Editing a nanobody against a nicotinamide-nucleotide amidohydrolase family protein

The target, a nicotinamide-nucleotide amidohydrolase family protein from an Actinomycetes bacterium: MSNALFEQLLTDLEAHHYKLAIAESLTGGLLSSNFVSVTGASSVYLGSVIAYQDSVKQNLLGVSSQLLEQKGAVSSEVAIAMAAGATSLFSRETDTPAERIVALATTGMASPADESAASGGSEAKPAGLVFVAVQLPGREAQCLQLNLAGGRNQVREAAAEAAAYLLQSELQKID

The starting nanobody, numbered sequentially along its chain as the target is: DVQLQASGGGSVQAGGSLRLSCVASQNIRSFYVMGWYRQVPGSQRERVALIGKYWIYYAGSVEGRFTISRDNAKNSIYLQMNNLKPEDSAVYYCRAYKRNSYWGQGTQVTVSS

This is the structural model for those sequences.
């Protein structure tokens, strides 16, 4: 992933006086790591939750158990709820007004092994199915559903790239 | 600076096909993302299909019917639109993302029932 893209995103966020919070599942910190790789990220980046288990999505990000049961963790609804949860968590924990926080979220099926972990009889979520979401303050959350090819780590890298694009796209709407 | 030229629109009966092309004035390998948006009068432009370095996105309403592709040698992206429906009627715009984003001029697609 190009460092130049993440540098540009941090510059744009700072110009709008925004802070950044991230909720990751399948990307396991890869999205956050790309932002942190940029010198000066701390002026914008607040932190992340790597909500790999459903209980972490519930307990740290406030994703409802009903939503997880009805839609599954790999869904647009859960991705959007994870982003909202990241805003709430970091607003509270860093004493930053929520209207100053932009949130990103990633959730998805990185590989066939993740598919086989799903309970039998439930809706199948195929490997490569990924949702990335962005929530800008005062605006409707946006989410992309992706059907990614490649192995586990290629899917994780593509998910992080798509999340970065979605943030860029939404920031350019408010310029 | 960056110019995007979209073409290939036209009129077609429902169930038909069209292929849109977008040619860039500079090397498309330099863009993070390129893609297609569409707009019905009175509405905002909506994402139709996007192509990144390692990923492709399709709007749910077109998945399975539309295919985006990229030809670096021709500095072009394409949108193959199969099994067209009246709901696909819109002005289609090419977009490219780098430090800034750039829009092409629209090309009209009209699908008759």
């Amino acid at each position: 992933m190009s460092n130049a893209l993440f540098e540009q995103l941090l510059t744009d966020l700072e110009a709008h006086h925004y802070k950044l919070a991230i909720a990751e599942s399948l990307t396991g910190g890869l999205l956050s790591s790309n932002f942190v790789s940029v010198t000066g990220a701390s002026s914008v980046y607040l932190g992340s939750v790597i909500a790999y288990q459903d209980s972490v999505k519930q307990n740290l990000l406030g994703v409802s158990s009903q939503l997880l049961e009805q839609k599954g963790a790999v869904s647009s609804e859960v991705a959007i709820a994870m982003a909202a949860g990241a805003t709430s968590l970091f607003s509270r924990e860093t004493d930053t007004p929520a209207e100053r926080i932009v949130a990103l979220a990633t959730t998805g099926m990185a590989s066939p092994a993740d598919e086989s972990a799903a309970s039998g009889g439930s809706e199948a979520k195929p490997a490569g199915l990924v949702f990335v979401a962005v929530q800008l303050p005062g605006r409707e959350a946006q989410c992309l559903q992706l059907n990614l090819a490649g192995g586990r780590n290629q899917v994780r890298e593509a998910a992080a790239e798509a999340a970065a694009y979605l943030l860029q796209s939404e920031l350019q709407k408010i310029d | 600076d960056v110019q995007l030229q979209a073409s290939g629109g036209g009129s077609v009966q429902a169930g038909g096909s069209l292929r849109l092309s977008c040619v860039a004035s500079q090397n498309i390998r330099s863009f993070y993302v390129m893609g297609w948006y569409r707009q019905v009068p009175g509405s905002q432009r909506e994402r139709v299909a996007l192509i990144g370095k390692y990923w492709i996105y399709y709007a749910g309403s077109v998945e399975g019917r539309f295919t985006i592709s990229r030809d670096n040698a021709k500095n072009s992206i394409y949108l193959q639109m199969n099994n067209l429906k009246p709901e696909d009627s819109a002005v289609y715009y090419c977009r490219a993302y780098k430090r800034n984003s750039y829009w092409g001029q629209g090309t009209q697609v009209t699908v008759s029932s």

All structures and binding outcomes here come from computation, and none has been measured.

1. Is the Y97->N/R99->H variant worth synthesizing for tighter binding? In the binder's CDR3, Y97 lies against the target's Y165, Q168, S169 and Q172 and hydrogen bonds to Y165 and S169, while R99 rests on and hydrogen bonds to the target's Q8. No, it is predicted to bind worse, so the starting design remains the template, the best design so far. N97 touches Y165 and hydrogen bonds to Q172, and H99 keeps only the hydrogen bond to Q8. The smaller side chains probably cover too little surface, though their effects cannot be separated.

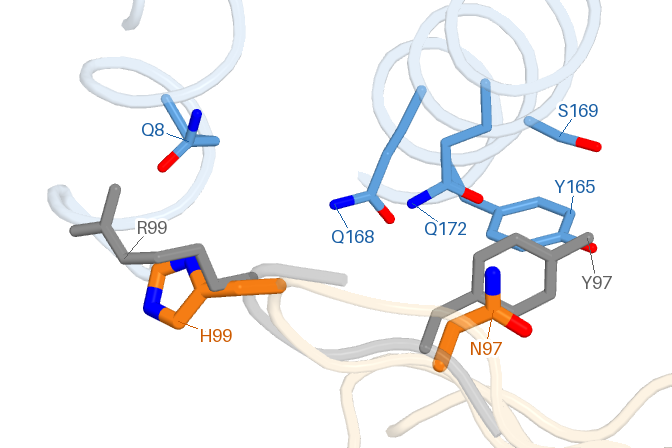
Y97->N/R99->H with the target's Q8, Y165, Q168, S169 and Q172, showing old side chains in gray, new ones in orange and target residues in blue. Dashes in these pictures mark polar contacts in a single prediction; the discussion ignores those that don't recur across predictions.

2. With I56->G, which removes a CDR2 side chain that only grazes the target's L146, does the binder become less sticky? No, it is predicted to be about equally sticky, and the template stays. G56 makes only faint contact with the target's L146 and L148. The isoleucine apparently contributes little, and removing it offers no advantage.

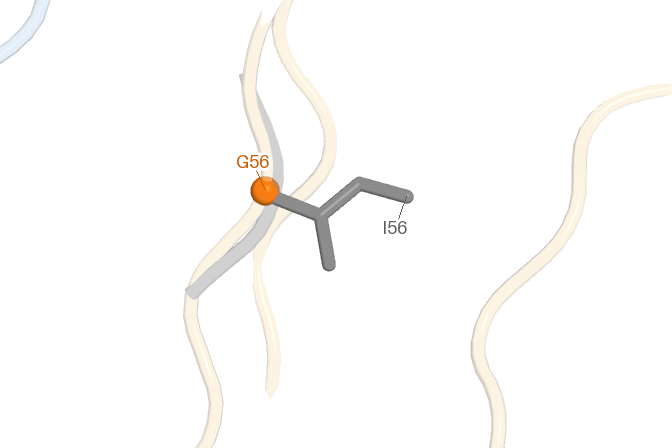
Close-up of I56->G, with no target residue near enough to be drawn.

3. What does K53->D do to affinity, given that this CDR2 lysine just brushes the target's E161? It lowers predicted affinity sharply, and the edit is dropped. The model cannot place the variant on the target with confidence. The likely cause is charge: a positive side chain becomes a negative one near an acidic stretch of target helix that carries E157 and E161.

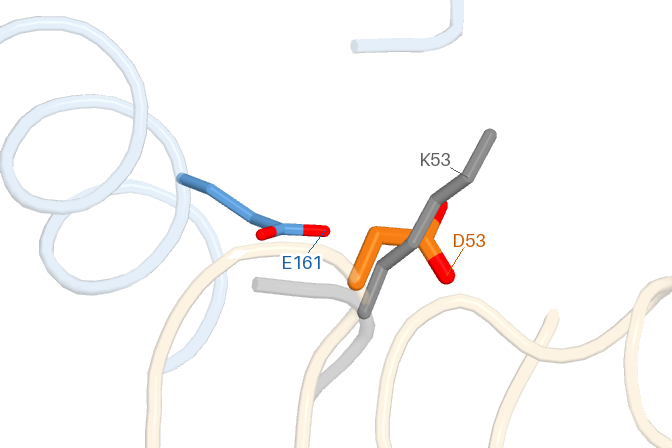
K53->D beside the target's E161.

4. Say we engineer Y32->L into CDR1, where the tyrosine sits against the target's L5. Gain, loss or no real change? A large predicted loss, so the template keeps Y32. No reliable bound arrangement emerges. Leucine is hydrophobic enough to partner another leucine, which suggests that the reach or flat shape of the aromatic ring matters here.

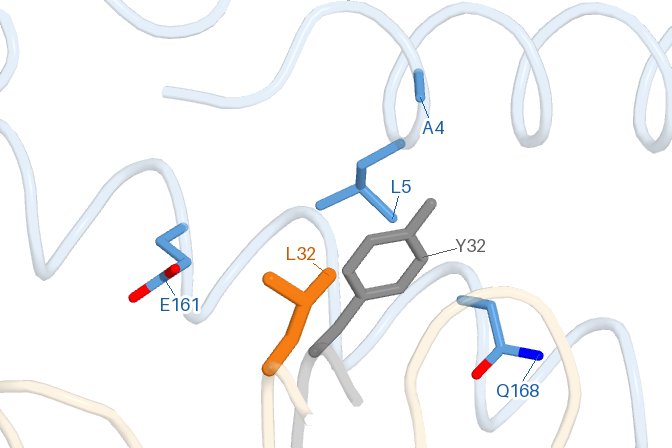
Y32->L with the target's A4, L5, E161 and Q168.

5. Does Y54->K, replacing a CDR2 tyrosine that skims the target's A158 and E161, make a weaker binder? No, it is predicted to make a stronger one, and this variant becomes the template. K54 forms salt bridges with the target's E157 and E161, lies along A158 and E161, and hydrogen bonds to E161 through the backbone. The binder's W55 loses its contact with the target's L146, but pairing a positive charge with the acidic patch seems to outweigh that.

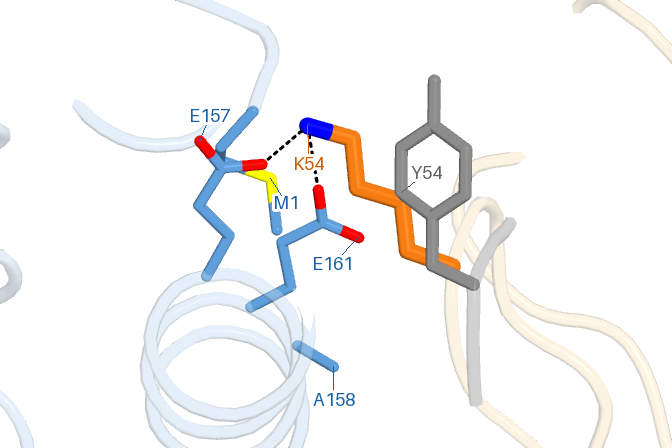
Y54->K with the target's M1, E157, A158 and E161.

6. Is Y57->L worth making, when this CDR2 tyrosine covers L144 and L146 on a target strand? No, it is expected to bind far worse, and it is set aside. The model finds no convincing way to dock it. As at binder position 32, hydrophobic character alone seems insufficient, and a broad ring probably spans these leucines better than a short, branched side chain.

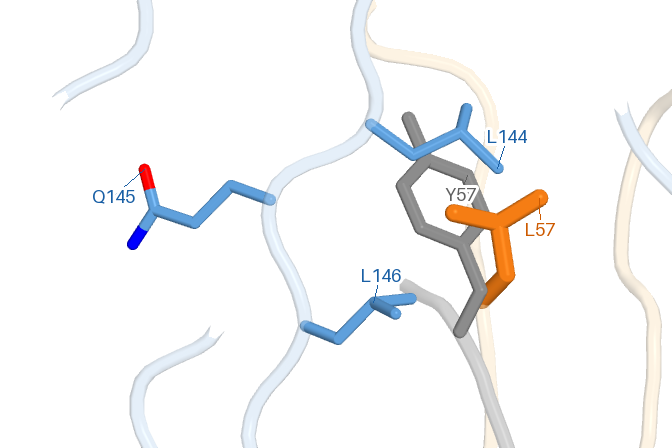
Y57->L with the target's L144, Q145 and L146.

7. With R99->W in CDR3, where the template's arginine leans on the target's Q8, does the binder become less sticky? Yes, much less sticky in the prediction, so R99 stays. The variant's position on the target is uncertain, leaving no new contacts to inspect. A rigid, bulky indole may fit poorly where a long, flexible, polar side chain can settle along the glutamine.

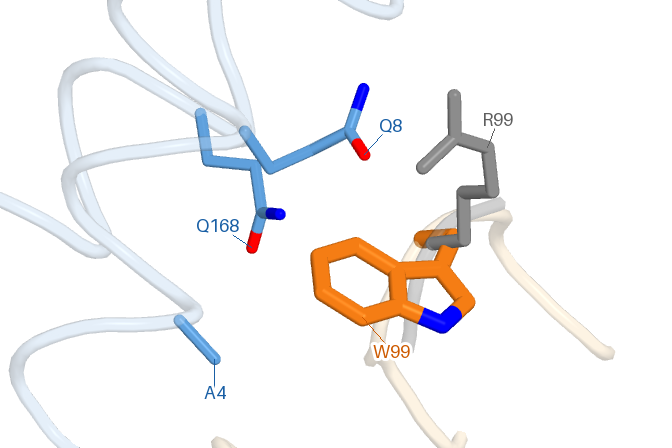
R99->W with the target's A4, Q8 and Q168.

8. What does K98->N/R99->N do to affinity? In the binder's CDR3, K98 makes a backbone hydrogen bond with the target's Q168, and R99 lies against its Q8. The pair lowers computed affinity greatly, and neither edit is kept. No trustworthy complex is predicted. Both side chains become shorter and lose their charge, so the cause is ambiguous, although the result fits the earlier losses in variants lacking R99.

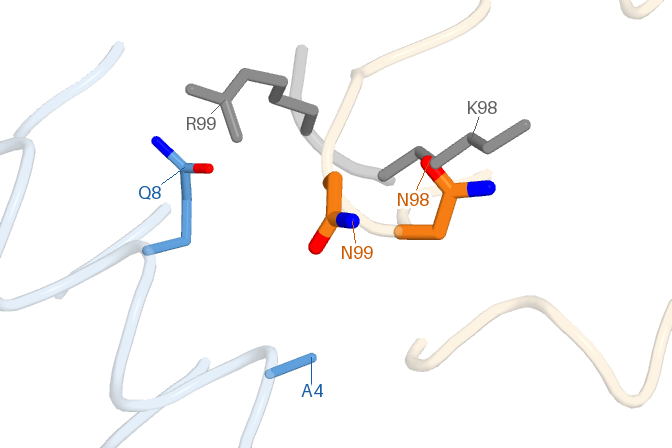
K98->N/R99->N with the target's A4 and Q8.

9. Suppose we put W55->N into CDR2, where the tryptophan nestles against the target's A158, E161, A162 and Y165. Gain, loss or no real change? A heavy predicted loss, and the template is unchanged. The model no longer settles on a binding mode. The small alanines leave a shallow hydrophobic surface on the target helix, which an aromatic ring can cover and a short polar amide probably cannot.

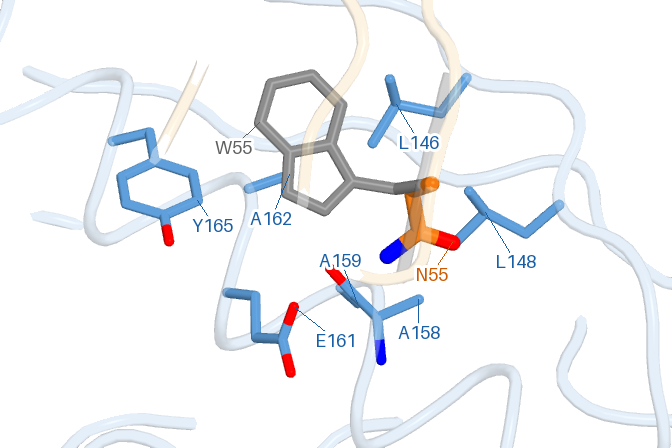
W55->N, laid onto the earlier design's pose, with the target's L146, L148, A158, A159, E161, A162 and Y165.

10. Does Y97->L weaken the binder, given that the template's CDR3 tyrosine lies across the target's Q168, S169 and Q172? Yes, it is modelled as far weaker and is not carried forward. L97 touches the target's Y165 and Q168 but no longer reaches S169 or Q172. The binder also loses the hydrogen bonds from R47 to S169 and from S101 to Q172, along with K54's salt bridge to E161. The tyrosine may therefore help seat the whole binder on this helix.

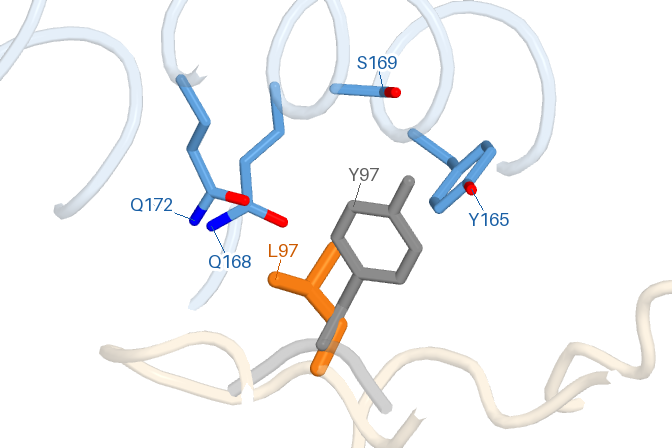
Y97->L with the target's Y165, Q168, S169 and Q172.

11. Would Y97->R, replacing that same ring over the target's Q168, S169 and Q172, be worth synthesizing? No, its predicted binding is far worse, so Y97 remains. The model cannot position this variant reliably. Arginine is long and can hydrogen bond, but those qualities apparently do not substitute for a broad, rigid ring.

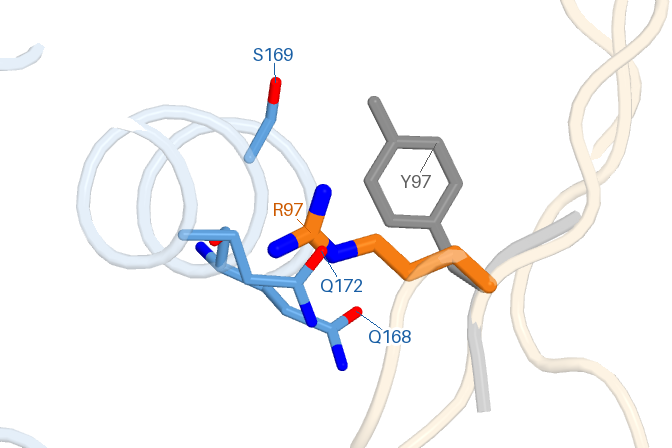
Y97->R, laid onto the earlier design's pose, with the target's Q168, S169 and Q172.

12. With S101->Q, at a CDR3 serine that hydrogen bonds to the target's Q172, is the binder less sticky? Yes, it is predicted to be far less sticky, and the edit is discarded. Q101 rests against Q172 without the hydrogen bond. Elsewhere, the binder's K54 and K98 lose their backbone hydrogen bonds to the target's E161 and Q168, and its Y97 comes away from S169. The longer side chain probably nudges the binder out of position.

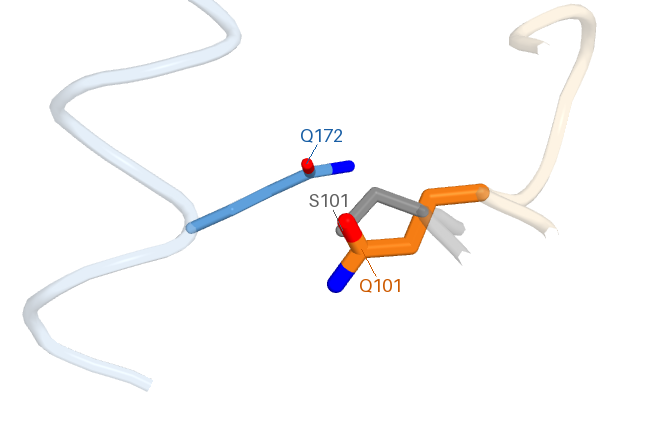
S101->Q beside the target's Q172.

13. What does Y57->R do to affinity, replacing the CDR2 ring that rests on the target's L144 and L146? It lowers predicted affinity steeply, and the template keeps Y57. No dependable bound structure results. A charged group is a poor partner for a pair of leucines, and together with the Y57->L result this suggests that the site needs both hydrophobic surface and an aromatic shape.

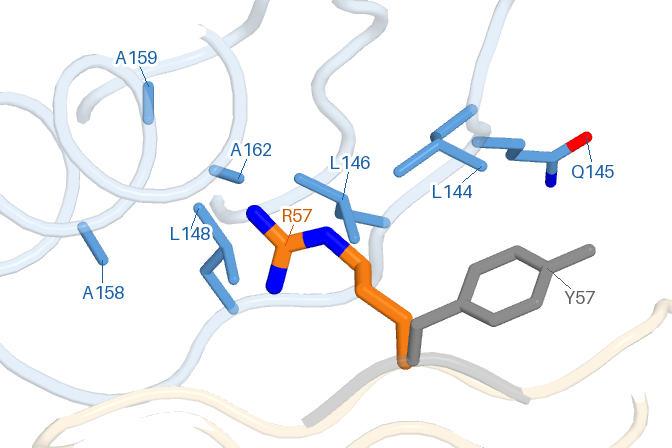
Y57->R, laid onto the earlier design's pose, with the target's L144, Q145, L146, L148, A158, A159 and A162.

14. Say S101->E replaces the CDR3 serine that hydrogen bonds to the target's Q172. Gain, loss or no real change? A large computed loss, so the serine stays. E101 hardly reaches Q172. The binder's R95 gains a hydrogen bond to the target's Q168, but K54 loses its salt bridge to E161, Y97 its contact with S169, and K98 its backbone bond to Q168. Since neutral glutamine causes similar disruption, size is a likelier cause than charge alone.

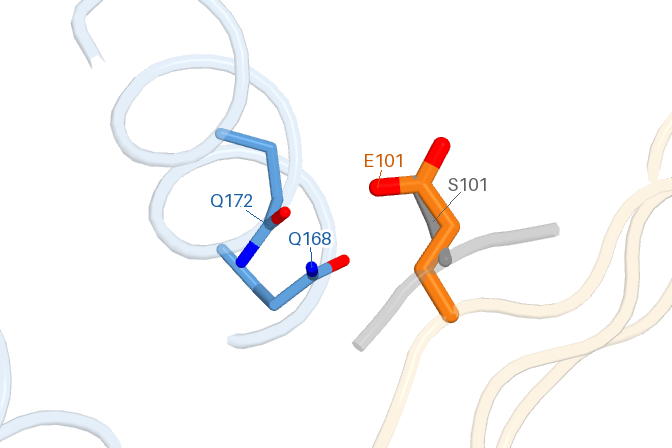
S101->E with the target's Q168 and Q172.

15. Does S101->H, putting a ring in place of the CDR3 hydroxyl that bonds to the target's Q172, make a weaker binder? Yes, weaker by prediction, though less severely than glutamine or glutamate, and the template stands. H101 lies against the target's Q168 and Q172 and hydrogen bonds to Q168. These contacts may partly offset the cost of its bulk, but the binder again loses the backbone bonds of K54 and K98 and Y97's contact with the target's S169.

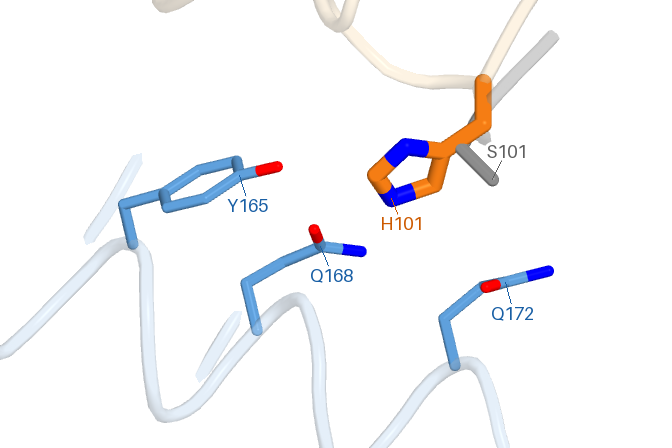
S101->H with the target's Y165, Q168 and Q172.

16. Is Y32->N/Y97->E worth synthesizing? The binder's Y32 in CDR1 sits on the target's L5, and its Y97 in CDR3 covers the target's Q168, S169 and Q172. No, the variant is expected to bind far worse, and both edits are dropped. N32 only grazes L5 and Q168, while E97 touches and hydrogen bonds to the target's Y165 instead of the tyrosine's partners. The binder's K54 also loses its salt bridge to E161, and S101 its bond to Q172. Removing either ring could explain the loss.

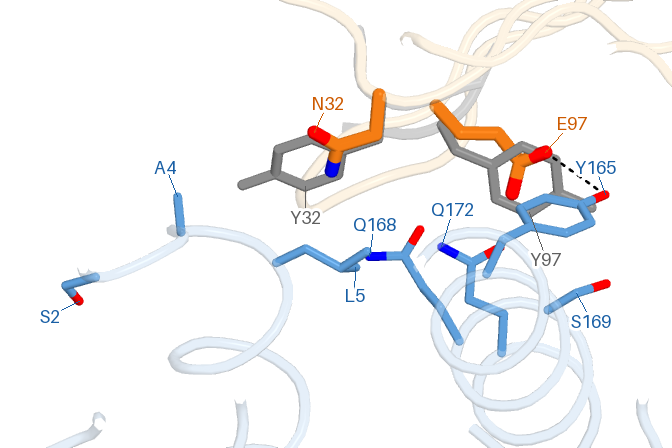
Y32->N/Y97->E with the target's S2, A4, L5, Y165, Q168, S169 and Q172.

17. With Y32->F/K98->T, does the binder become less sticky? Its Y32 in CDR1 contacts the target's L5, and its K98 in CDR3 makes a backbone hydrogen bond with the target's Q168. No, it is predicted to become stickier, and this variant is the new template. F32 lies against the target's A4 as well as L5, and T98 preserves the backbone bond. A ring without a hydroxyl plausibly suits this nonpolar spot, and the backbone bond does not require lysine, but neither edit can be credited alone.

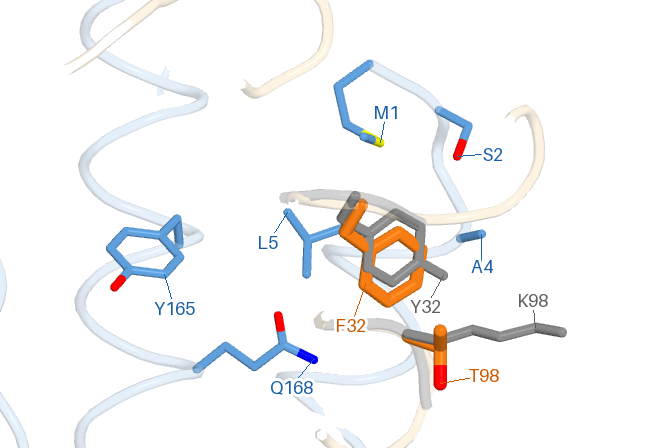
Y32->F/K98->T with the target's M1, S2, A4, L5, Y165 and Q168.

18. What does W55->F do to affinity, given that this CDR2 tryptophan now touches the target's E161, A162 and Y165? It raises predicted affinity, and the edit joins the template. F55 keeps those contacts, also reaches the target's L146 and A158, and makes a backbone hydrogen bond with E161. Unlike asparagine, phenylalanine retains a hydrophobic ring, and its smaller size probably lets it fit more snugly between the target's strand and helix.

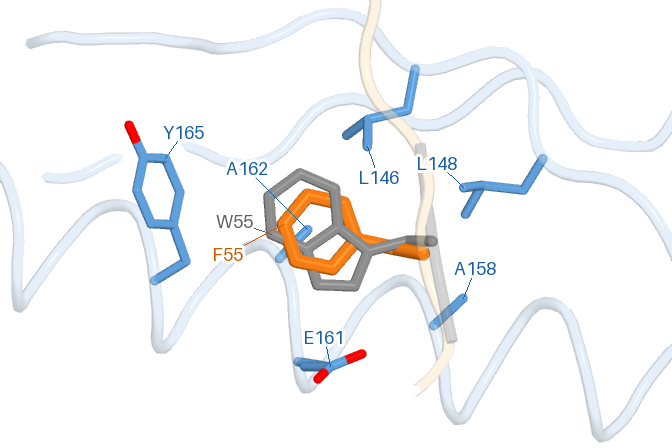
W55->F with the target's L146, L148, A158, E161, A162 and Y165.

The best design carries Y32->F/Y54->K/W55->F/K98->T. It is predicted to bind far better than the starting nanobody, with a confidently modelled interface.

Its sequence: DVQLQASGGGSVQAGGSLRLSCVASQNIRSFFVMGWYRQVPGSQRERVALIGKKFIYYAGSVEGRFTISRDNAKNSIYLQMNNLKPEDSAVYYCRAYTRNSYWGQGTQVTVSS

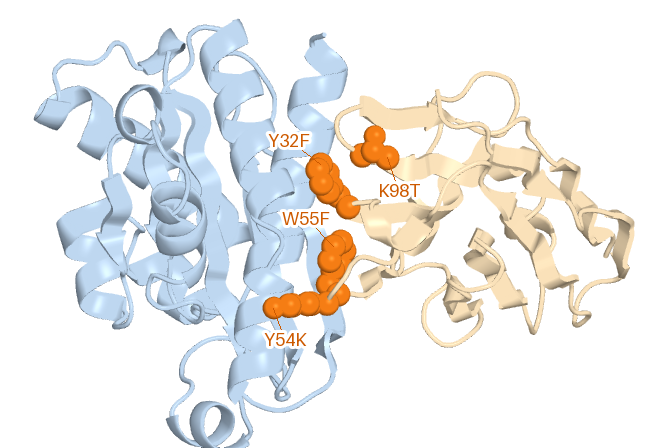
The whole final complex, with the target in pale blue, the binder in pale orange and the side chains that differ from the start as orange spheres.

The predictions favor a binder that lays aromatic rings on and around the target helix running from E157 to K173. The binder's F55 covers the target's L146, A158, E161, A162 and Y165, its Y57 covers L144 and L146, and its Y97 spans Y165, Q168, S169 and Q172. Its F32 meets A4, L5 and Q8 on the target's N-terminal helix. Every variant that puts a nonaromatic residue at one of these positions is predicted to bind worse, even with leucine. The biggest ring is not necessarily best, since phenylalanine is preferred to tryptophan at position 55.

Around these rings, the predictions favor lysines at binder positions 53 and 54 near the target's E157 and E161, arginine at 99 against its Q8, and a small serine at 101 bonded to its Q172. Binder position 98 works through the backbone and accepts threonine, while 56 seems to matter little. The binder's V33, Y37, R47 and L50 also gather around the target's Y165, with R47 forming a salt bridge to E170 and the binder's E63 hydrogen bonding to N147, though no variant tests these residues. The changes to avoid, going by the predictions, are a lost ring, an acidic residue at binder position 53, a bulky ring in place of R99 and a larger side chain at 101.